Mutating a nanobody against mycobacterial osmotically inducible protein C

The target, osmotically inducible protein C from Mycobacteriaceae: MTELWVERTGVRRYTGRSTRGAEVLIGSEDVEGVFTPGELMKIALAACSGMSSDQPLRRRLGDDYAATIRVSGAADREQERYPLLEEKLEVDLSGLSEQDRERLLIVVERATDQVCTVGRTLKSGTDVRFGVDERS

The starting binder, a 120-residue nanobody: EVQLVESGGGLVQPGGSLRLSCAASGFTISTYWMAWFRQAPGKEREFVAESLIGGLTDYGASVVGRFTMSRDDSKNTVYLQMNSLRAEDTAVYYCAAVNPNPDLPYREYWGQGTLVTVSS

In silico complex, binder last:
């Protein structure tokens, strides 16, 4: 079972860690080489969408296809949330007939909506609970 | 243990029909994307059909309009209805299953195949 935590490593600086040895550097926008928490949320969404659509794309384009998912969304600074996140899958479909391309786009959209847990969580919202464990 | 077992293959004349079945055991297909592939002698494996959870299907260009894939989650089985068969449809047909959840380890299961011969 994978455990996750972040450890404070400086002023507004954290390092995310897992029991599988994964690591991510987290900090403010002006710090080079780190992600902000909001950027990580967007990256997680884009990667989840890519992984969720990978098989339908491979069936039609082969295992070596290239793809990039761009993700964006401005914060609403009054509510401190992201009211809209947009993703754009960049992939070359020019080798498909128009009918095949249209079908593939339907399948890709359905696949992503069906299995992308990050996207489904963001679309529906989730309960979040915060507690403090005070150590003496 | 996971198994996929195809059945229903055989010899059929051009223009005929066959229905293939693939029975799954060791896992529940209700949470898997299911697929059919085929491989003719001397050729590379070819995508035939895929069914997402919930039954949305996609087809290879060579079979669209002639083949219909379906799934029956209550019987843990998928089907391939093959109509208007042609000599070029002669192949070993394989059933496959993939766990689609990106948070889980990738798993891809294959059956042993069932032979379809279209000949007059």
């Amino acid at each position: 079972m994978t455990e996750l935590w972040v450890e404070r490593t400086g002023v507004r600086r954290y390092t995310g860690r897992s029991t599988r040895g994964a690591e991510v550097l987290i900090g403010s926008e002006d710090v080079e080489g780190v992600f902000t928490p909001g950027e990580l949320m967007k990256i997680a969404l884009a990667a989840c969408s890519g992984m969720s659509s990978d098989q339908p794309l491979r069936r039609r384009l082969g295992d070596d296809y290239a793809a990039t998912i761009r993700v964006s969304g401005a914060a609403d600074r009054e509510q401190e949330r992201y009211p809209l996140l947009e993703e754009k899958l960049e992939v070359d479909l020019s080798g498909l007939s128009e009918q095949d391309r249209e079908r593939l786009l339907i399948v890709v959209e359905r696949a992503t909506d069906q299995v992308c847990t990050v996207g489904r969580t963001l679309k529906s919202g989730t309960d979040v609970r915060f507690g403090v464990d005070e150590r003496s | 243990e996971v198994q996929l077992v195809e059945s229903g293959g055989g010899l059929v004349q051009p223009g005929g029909s066959l229905r293939l079945s693939c029975a799954a055991s060791g896992f529940t297909i209700s949470t898997y994307w299911m697929a059919w592939f085929r491989q003719a002698p001397g050729k590379e494996r070819e995508f035939v059909a895929e069914s997402l959870i919930g039954g949305l299907t996609d087809y290879g260009a060579s079979v669209v309009g002639r083949f219909t894939m379906s799934r029956d989650d209550s019987k843990n089985t998928v089907y391939l209805q093959m109509n208007s068969l042609r000599a070029e449809d002669t192949a070993v047909y394989y059933c496959a299953a993939v766990n689609p959840n990106p948070d889980l380890p990738y798993r891809e299961y294959w059956g042993q195949g069932t032979l379809v011969t279209v000949s007059s």

The site was a mostly helical surface of the target, with nonpolar side chains from Met51, Pro56, Val107, Ala111 and Val115, the amides of Gln55 and Gln114, and positive charge from Arg58, Arg59, Arg60, Arg103 and Arg110. The nanobody met it with all three CDR loops and the framework residues Phe37 and Phe47. Numbering runs sequentially along each chain and follows no antibody scheme.

Nothing here was measured, since the complexes were predicted and each effect on binding was computed from them. Every round made one mutation in the parent, meaning the best nanobody up to that point.

Round 1 changed aspartate 58 to threonine in CDR2, and computed binding went down. The aspartate had formed a salt bridge with the target's Arg60 while resting against its Val107. Threonine kept the valine contact but had no charge to offer the arginine. The binder also lost the salt bridge from its Glu50 to target Arg59 and the hydrogen bond from its Tyr106 to target Arg58. Poorer pairing with this run of arginines was the likely cost, and the aspartate stayed.

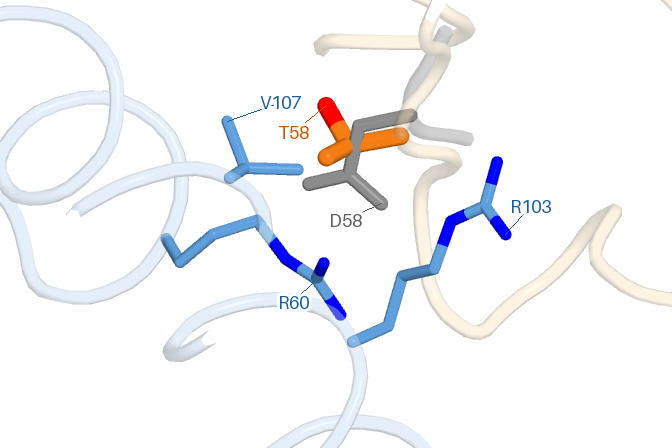
Binder aspartate 58 (old side chain, gray) to threonine (new side chain, orange), with the target's Arg60, Arg103 and Val107 in blue. Dashes in these pictures mark polar contacts in a single prediction; the text follows the consensus of the predictions, so the two can differ.

In round 2, aspartate 103 to glutamate in CDR3 made the nanobody more likely to bind, by the model. The aspartate had hydrogen bonded to target Thr117, whereas glutamate, one carbon longer, only grazed that residue and the adjacent Val118. Next door, binder Pro102 gained contact with target Ser52. The loop may have settled more comfortably, though the contacts at the mutated position did not explain the gain. This design became the parent.

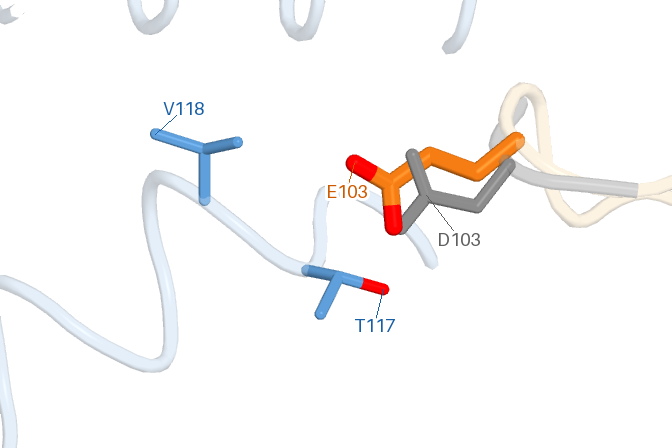
Binder aspartate 103 to glutamate, beside the target's Thr117 and Val118.

Round 3 took isoleucine 53 to leucine in CDR2, and computed binding fell sharply. The backbone hydrogen bond to target Gln114 survived, but the side chain no longer lay against that glutamine. Binder Leu52 also came away from target Arg110, and binder Pro102 from target Ser52. Leucine and isoleucine differ only in where they branch, so shape probably mattered here beyond simple hydrophobicity. Isoleucine was retained.

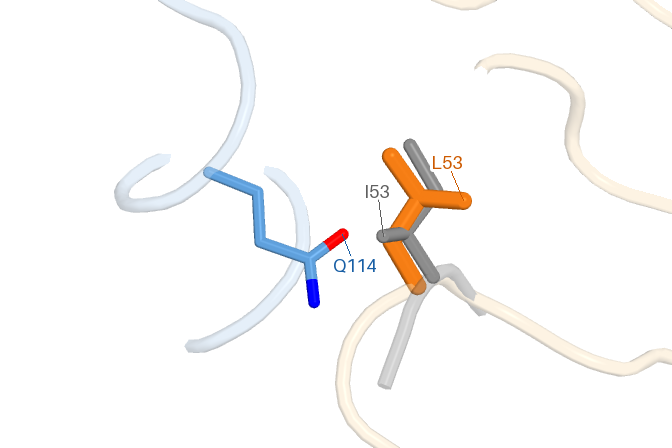
Binder isoleucine 53 to leucine, with the target's Gln114.

With glutamate 50 to aspartate in round 4, the model rated the design less likely to bind. This CDR2 glutamate had leaned on target Gln55, hydrogen bonded to it, and paired with target Arg59. The shorter acid gave all that up and paired with target Arg60 instead. Binder Asp58 gained a salt bridge to target Arg103, while binder Pro102 lost touch with target Ser52. The same charge with less reach apparently served less well, so the parent stood.

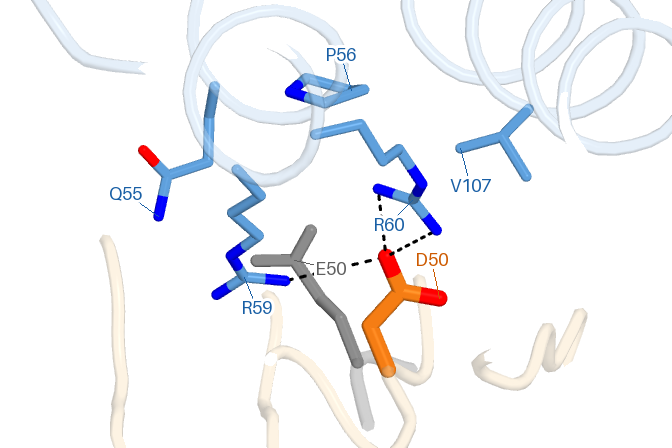
Binder glutamate 50 to aspartate, among the target's Gln55, Pro56, Arg59, Arg60 and Val107.

Round 5 changed proline 102 to leucine in CDR3, and computed binding went up. Proline had touched the target's Met51, Ser52 and Val115, and leucine kept the methionine and valine. Elsewhere, binder Ile53 lost its side-chain contact with target Gln114. No new partner accounted for the improvement, but a larger, more flexible hydrocarbon may have fitted this nonpolar patch better. Leu102 was carried forward alongside Glu103.

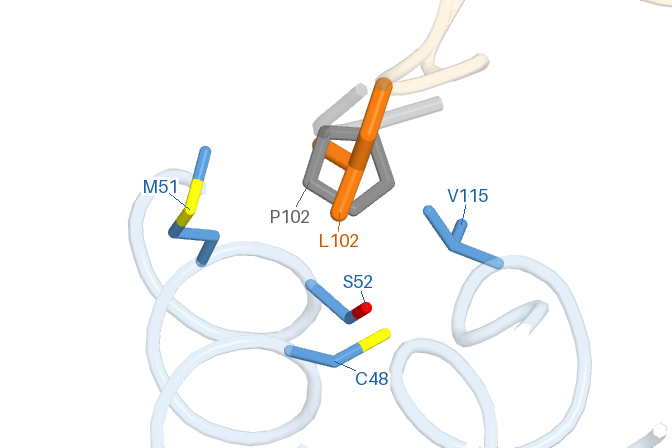
Binder proline 102 to leucine, with the target's Cys48, Met51, Ser52 and Val115.

Round 6 tried leucine 102 to lysine, which left the design far less likely to bind, by the model. Lysine still lay against target Met51 and made hydrogen bonds to target Ser52 and the backbone of target Val115, but it lost the nonpolar contact with that valine. Binder Tyr106 also lost its hydrogen bonds to the target's Gln55 and Arg58. Stripping water from a charged group is expensive, and the new bonds probably did not repay that cost. Leucine stayed.

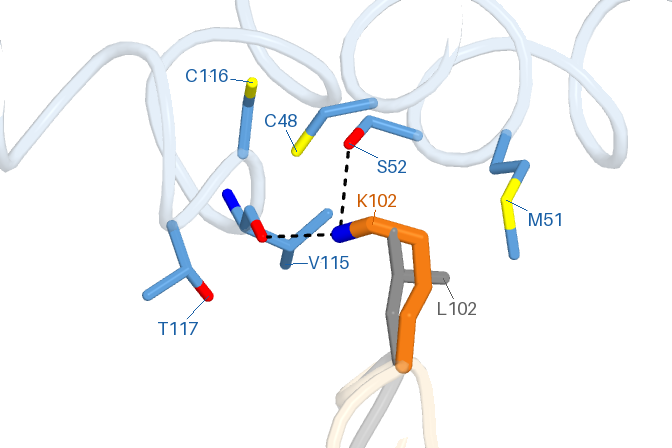
Binder leucine 102 to lysine, near the target's Cys48, Met51, Ser52, Val115, Cys116 and Thr117.

In round 7, tryptophan 33 to histidine in CDR1 sent computed binding steeply down. The tryptophan had spanned the target's Gln55, Pro56, Ala111 and Val115 and hydrogen bonded to its Gln114, linking both helical stretches of the site. The histidine variant could not be placed reliably, so its contacts were unknown. Presumably the smaller, more polar ring could not cover the same surface. The mutation was dropped.

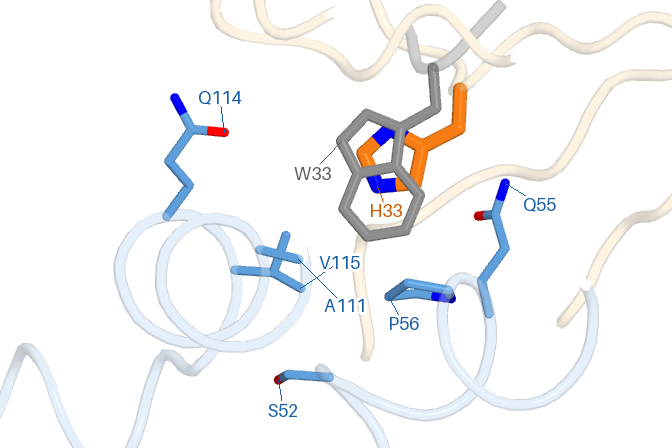
Binder tryptophan 33 to histidine, with the target's Ser52, Gln55, Pro56, Ala111, Gln114 and Val115.

Round 8 changed leucine 52 to isoleucine in CDR2, and the model found binding less likely. Leucine had nestled against the target's Val107, Arg110 and Ala111, and isoleucine missed the alanine. A salt bridge appeared between binder Glu108 and target Arg59 without rescuing the design. Branching closer to the backbone may have left the space beside the small alanine unfilled. The parent kept its leucine.

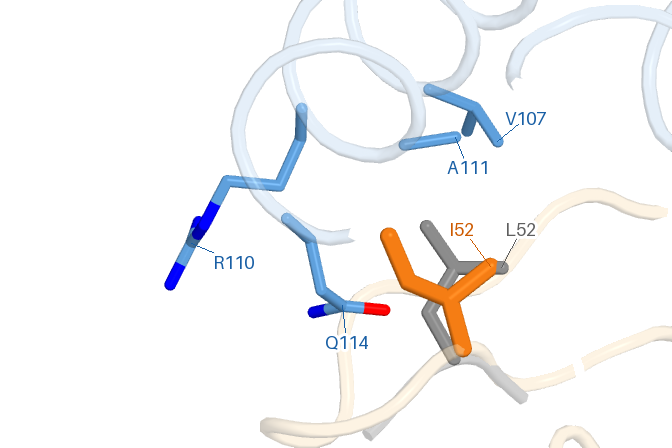
Binder leucine 52 to isoleucine, beside the target's Val107, Arg110, Ala111 and Gln114.

Leucine 56 to arginine, in round 9, brought a large drop in computed binding. In the parent, this CDR2 leucine lay along the target's Ile106, Val107 and Arg110. The prediction gave no trustworthy arrangement for the mutant, so any explanation was tentative. Arginine would have replaced a hydrophobic contact with a positive charge near the target's own Arg103 and Arg110, a plausible source of repulsion. It was not kept.

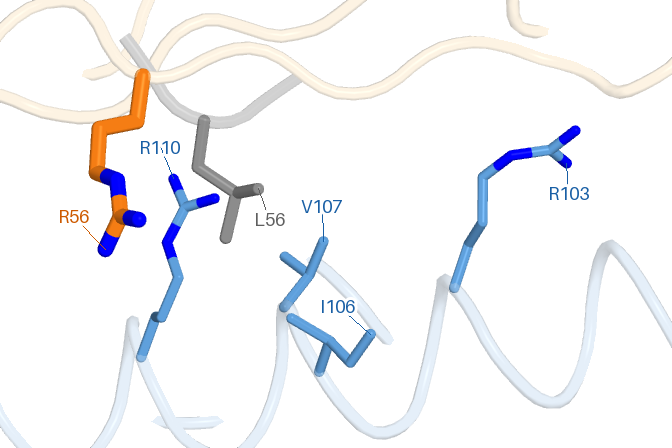
Binder leucine 56 to arginine, with the target's Arg103, Ile106, Val107 and Arg110.

Round 10 took glutamate 50 to tyrosine, and by the model the result was much less likely to bind. The ring made contact with the target's Pro56, Arg59 and Val107, but the hydrogen bond to target Gln55 and the salt bridge to Arg59 were gone. Binder Leu52 lost target Val107 and binder Leu56 lost target Ile106, although binder Asp58 gained a salt bridge with target Arg103. Tyrosine thus forfeited the same polar interactions as aspartate had, and its bulk may also have displaced its neighbors. Glutamate remained.

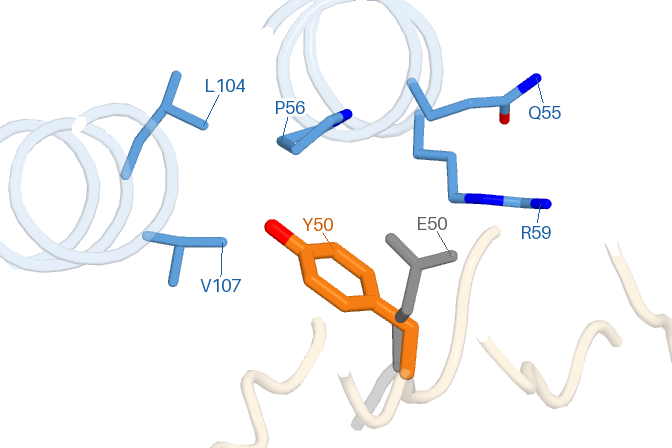
Binder glutamate 50 to tyrosine, among the target's Gln55, Pro56, Arg59, Leu104 and Val107.

In round 11, tyrosine 59 to proline in CDR2 lowered computed binding. The backbone hydrogen bond to target Arg60 persisted and proline added a contact with target Arg103, but the binder's framework Phe47 slipped off Arg60. Proline restricts the backbone and lacks an amide hydrogen, so it may have strained this stretch of the nanobody. The parent was unchanged.

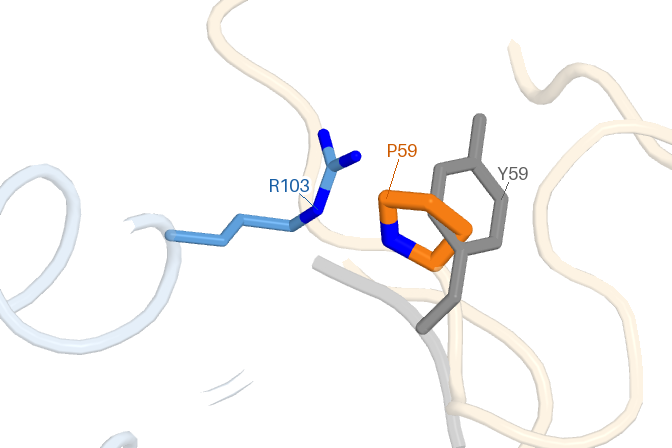
Binder tyrosine 59 to proline, with the target's Arg103.

Round 12 changed aspartate 58 to serine, and computed binding went down a long way. The salt bridge to target Arg60 became an ordinary hydrogen bond, and the contact with target Val107 disappeared. Binder Glu50 stopped resting on target Gln55, while binder Glu108 found a salt bridge with target Arg58. Serine and threonine had both removed the charge and both done worse, which suggested that the acid mattered. Serine's loss of the valine contact may have added to the damage, and aspartate was kept.

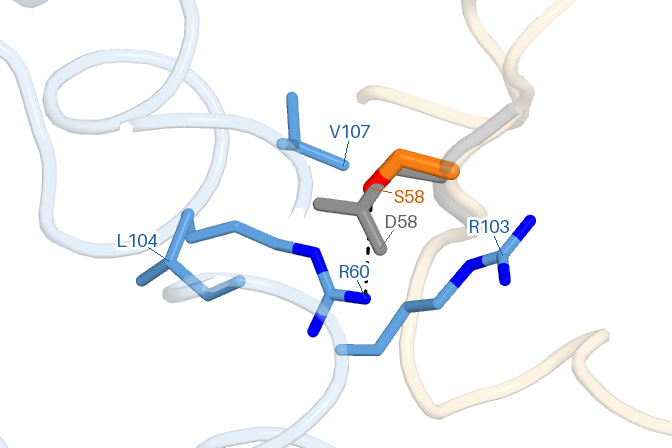
Binder aspartate 58 to serine, near the target's Arg60, Arg103, Leu104 and Val107.

After proline 100 to isoleucine in round 13, the nanobody was less likely to bind, by the model. Either side chain at this CDR3 position sat against target Val115, and nothing changed elsewhere, so the contacts offered no explanation. One possibility was that proline's rigid ring helped hold the loop in shape. The proline stayed.

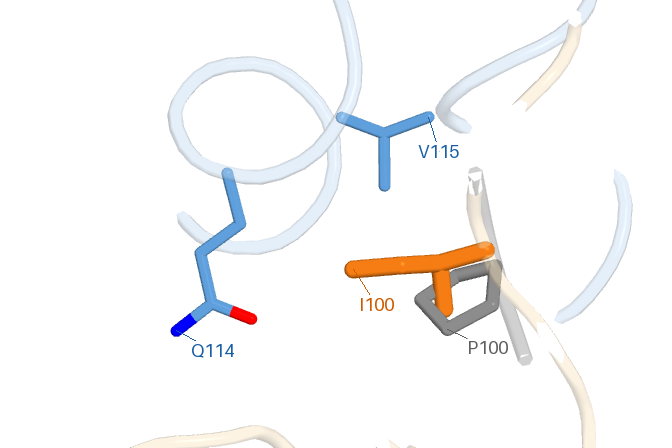
Binder proline 100 to isoleucine, beside the target's Gln114 and Val115.

Round 14 took valine 98 to threonine in CDR3, and computed binding rose. In the parent, valine only brushed target Gln55. Threonine has nearly the same shape with a hydroxyl in place of a methyl, and it both settled against the glutamine and hydrogen bonded to it. Binder Ile53 regained its side-chain contact with target Gln114, and binder Glu108 formed a salt bridge with target Arg59. Giving the amide a polar partner without adding bulk probably helped. Thr98 joined Leu102 and Glu103 in the new parent.

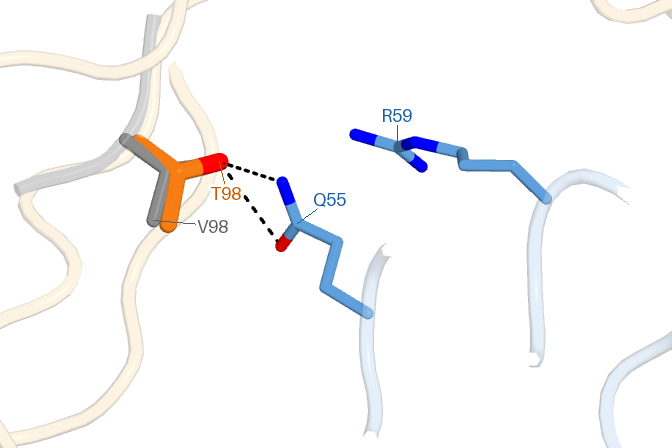
Binder valine 98 to threonine, with the target's Gln55 and Arg59.

In round 15, asparagine 101 to aspartate left computed binding about level. Neither residue at this CDR3 position held a steady contact with the target. Binder Tyr106 lost its hydrogen bonds to the target's Gln55 and Arg58, and binder Glu108 lost its salt bridge to target Arg59, which hinted that those interactions were not decisive. An extra negative charge with no partner brought no evident benefit, and the parent was retained.

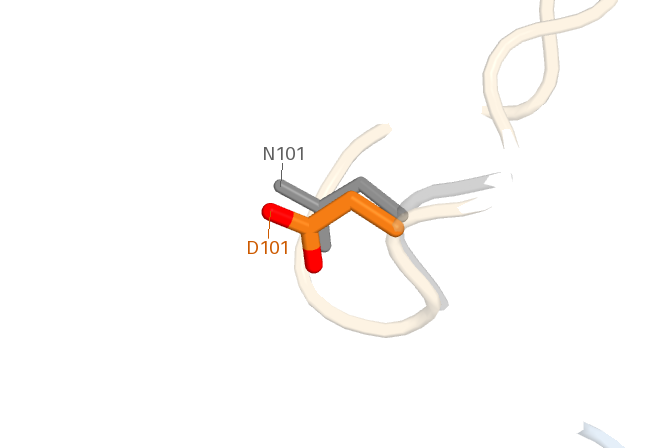
Binder asparagine 101 to aspartate, with no target residue near enough to be drawn.

Round 16 changed leucine 52 to phenylalanine, and the model judged binding far less likely. The ring kept target Val107 and reached target Pro56, but abandoned the target's Arg110 and Ala111. Binder Glu50 also ceased to lie against target Gln55. Like isoleucine, phenylalanine was hydrophobic yet missed the alanine, pointing to a space that suited leucine's particular shape. Leucine stayed in place.

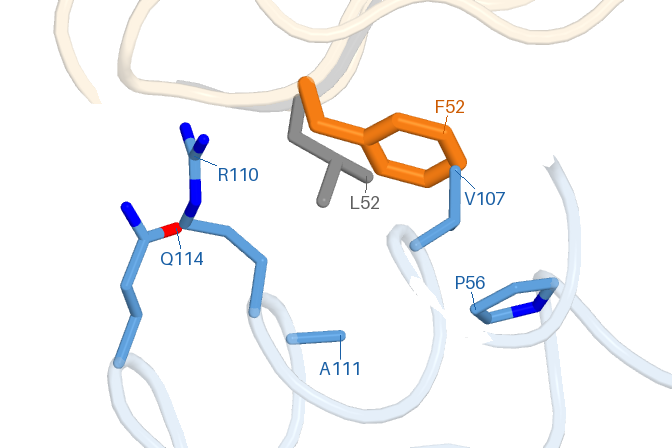
Binder leucine 52 to phenylalanine, among the target's Pro56, Val107, Arg110, Ala111 and Gln114.

With proline 100 to histidine in round 17, computed binding dropped heavily. Histidine still touched target Val115, and binder Thr57 gained a hydrogen bond to target Arg103. However, the side chain of binder Ile53 came off target Gln114, and binder Tyr106 lost its hydrogen bond to target Arg58. Both replacements for this proline had kept the valine contact and still fared worse, consistent with a role in shaping the loop. Histidine's polarity may have been a further handicap, and it was discarded.

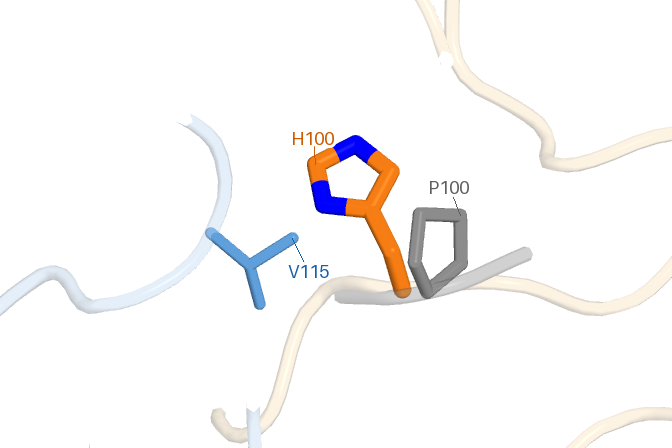
Binder proline 100 to histidine, with the target's Val115.

The best design overall was the one from round 14, carrying valine 98 to threonine, proline 102 to leucine and aspartate 103 to glutamate, all in CDR3. By the model it was far more likely to bind than the starting nanobody, and its interface was predicted with confidence.

Its sequence: EVQLVESGGGLVQPGGSLRLSCAASGFTISTYWMAWFRQAPGKEREFVAESLIGGLTDYGASVVGRFTMSRDDSKNTVYLQMNSLRAEDTAVYYCAATNPNLELPYREYWGQGTLVTVSS

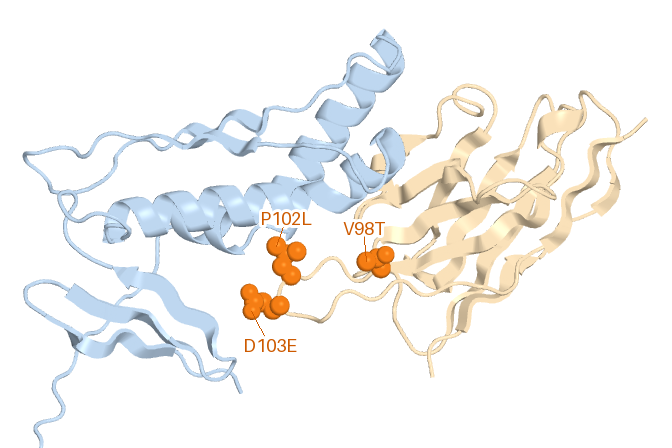
The whole final complex, with the target in pale blue, the binder in pale orange and the side chains that differ from the start as orange spheres.

Against this target, the predictions favored a closely fitted hydrophobic core from CDR1 and CDR2. That meant binder Trp33 across the target's Pro56, Ala111 and Val115, binder Leu52 and Leu56 along the target's Val107 and Arg110, and binder Ile53 against target Gln114. They also favored acids placed to reach particular arginines, with binder Glu50 meeting target Arg59 and binder Asp58 meeting target Arg60. In CDR3 they preferred a small hydrogen-bonding threonine at 98 for target Gln55, proline at 100, a nonpolar leucine at 102 for the target's Met51 and Val115, and glutamate over aspartate at 103.

What the predictions disfavored in the binder was positive charge at 56 or 102, a smaller ring at 33, a neutral residue at 58, a shorter or aromatic one at 50, and proline at 59. Even exchanging leucine and isoleucine at 52 or 53 lowered computed binding, so this site appeared to want side chains matched in shape and reach as well as in chemical class.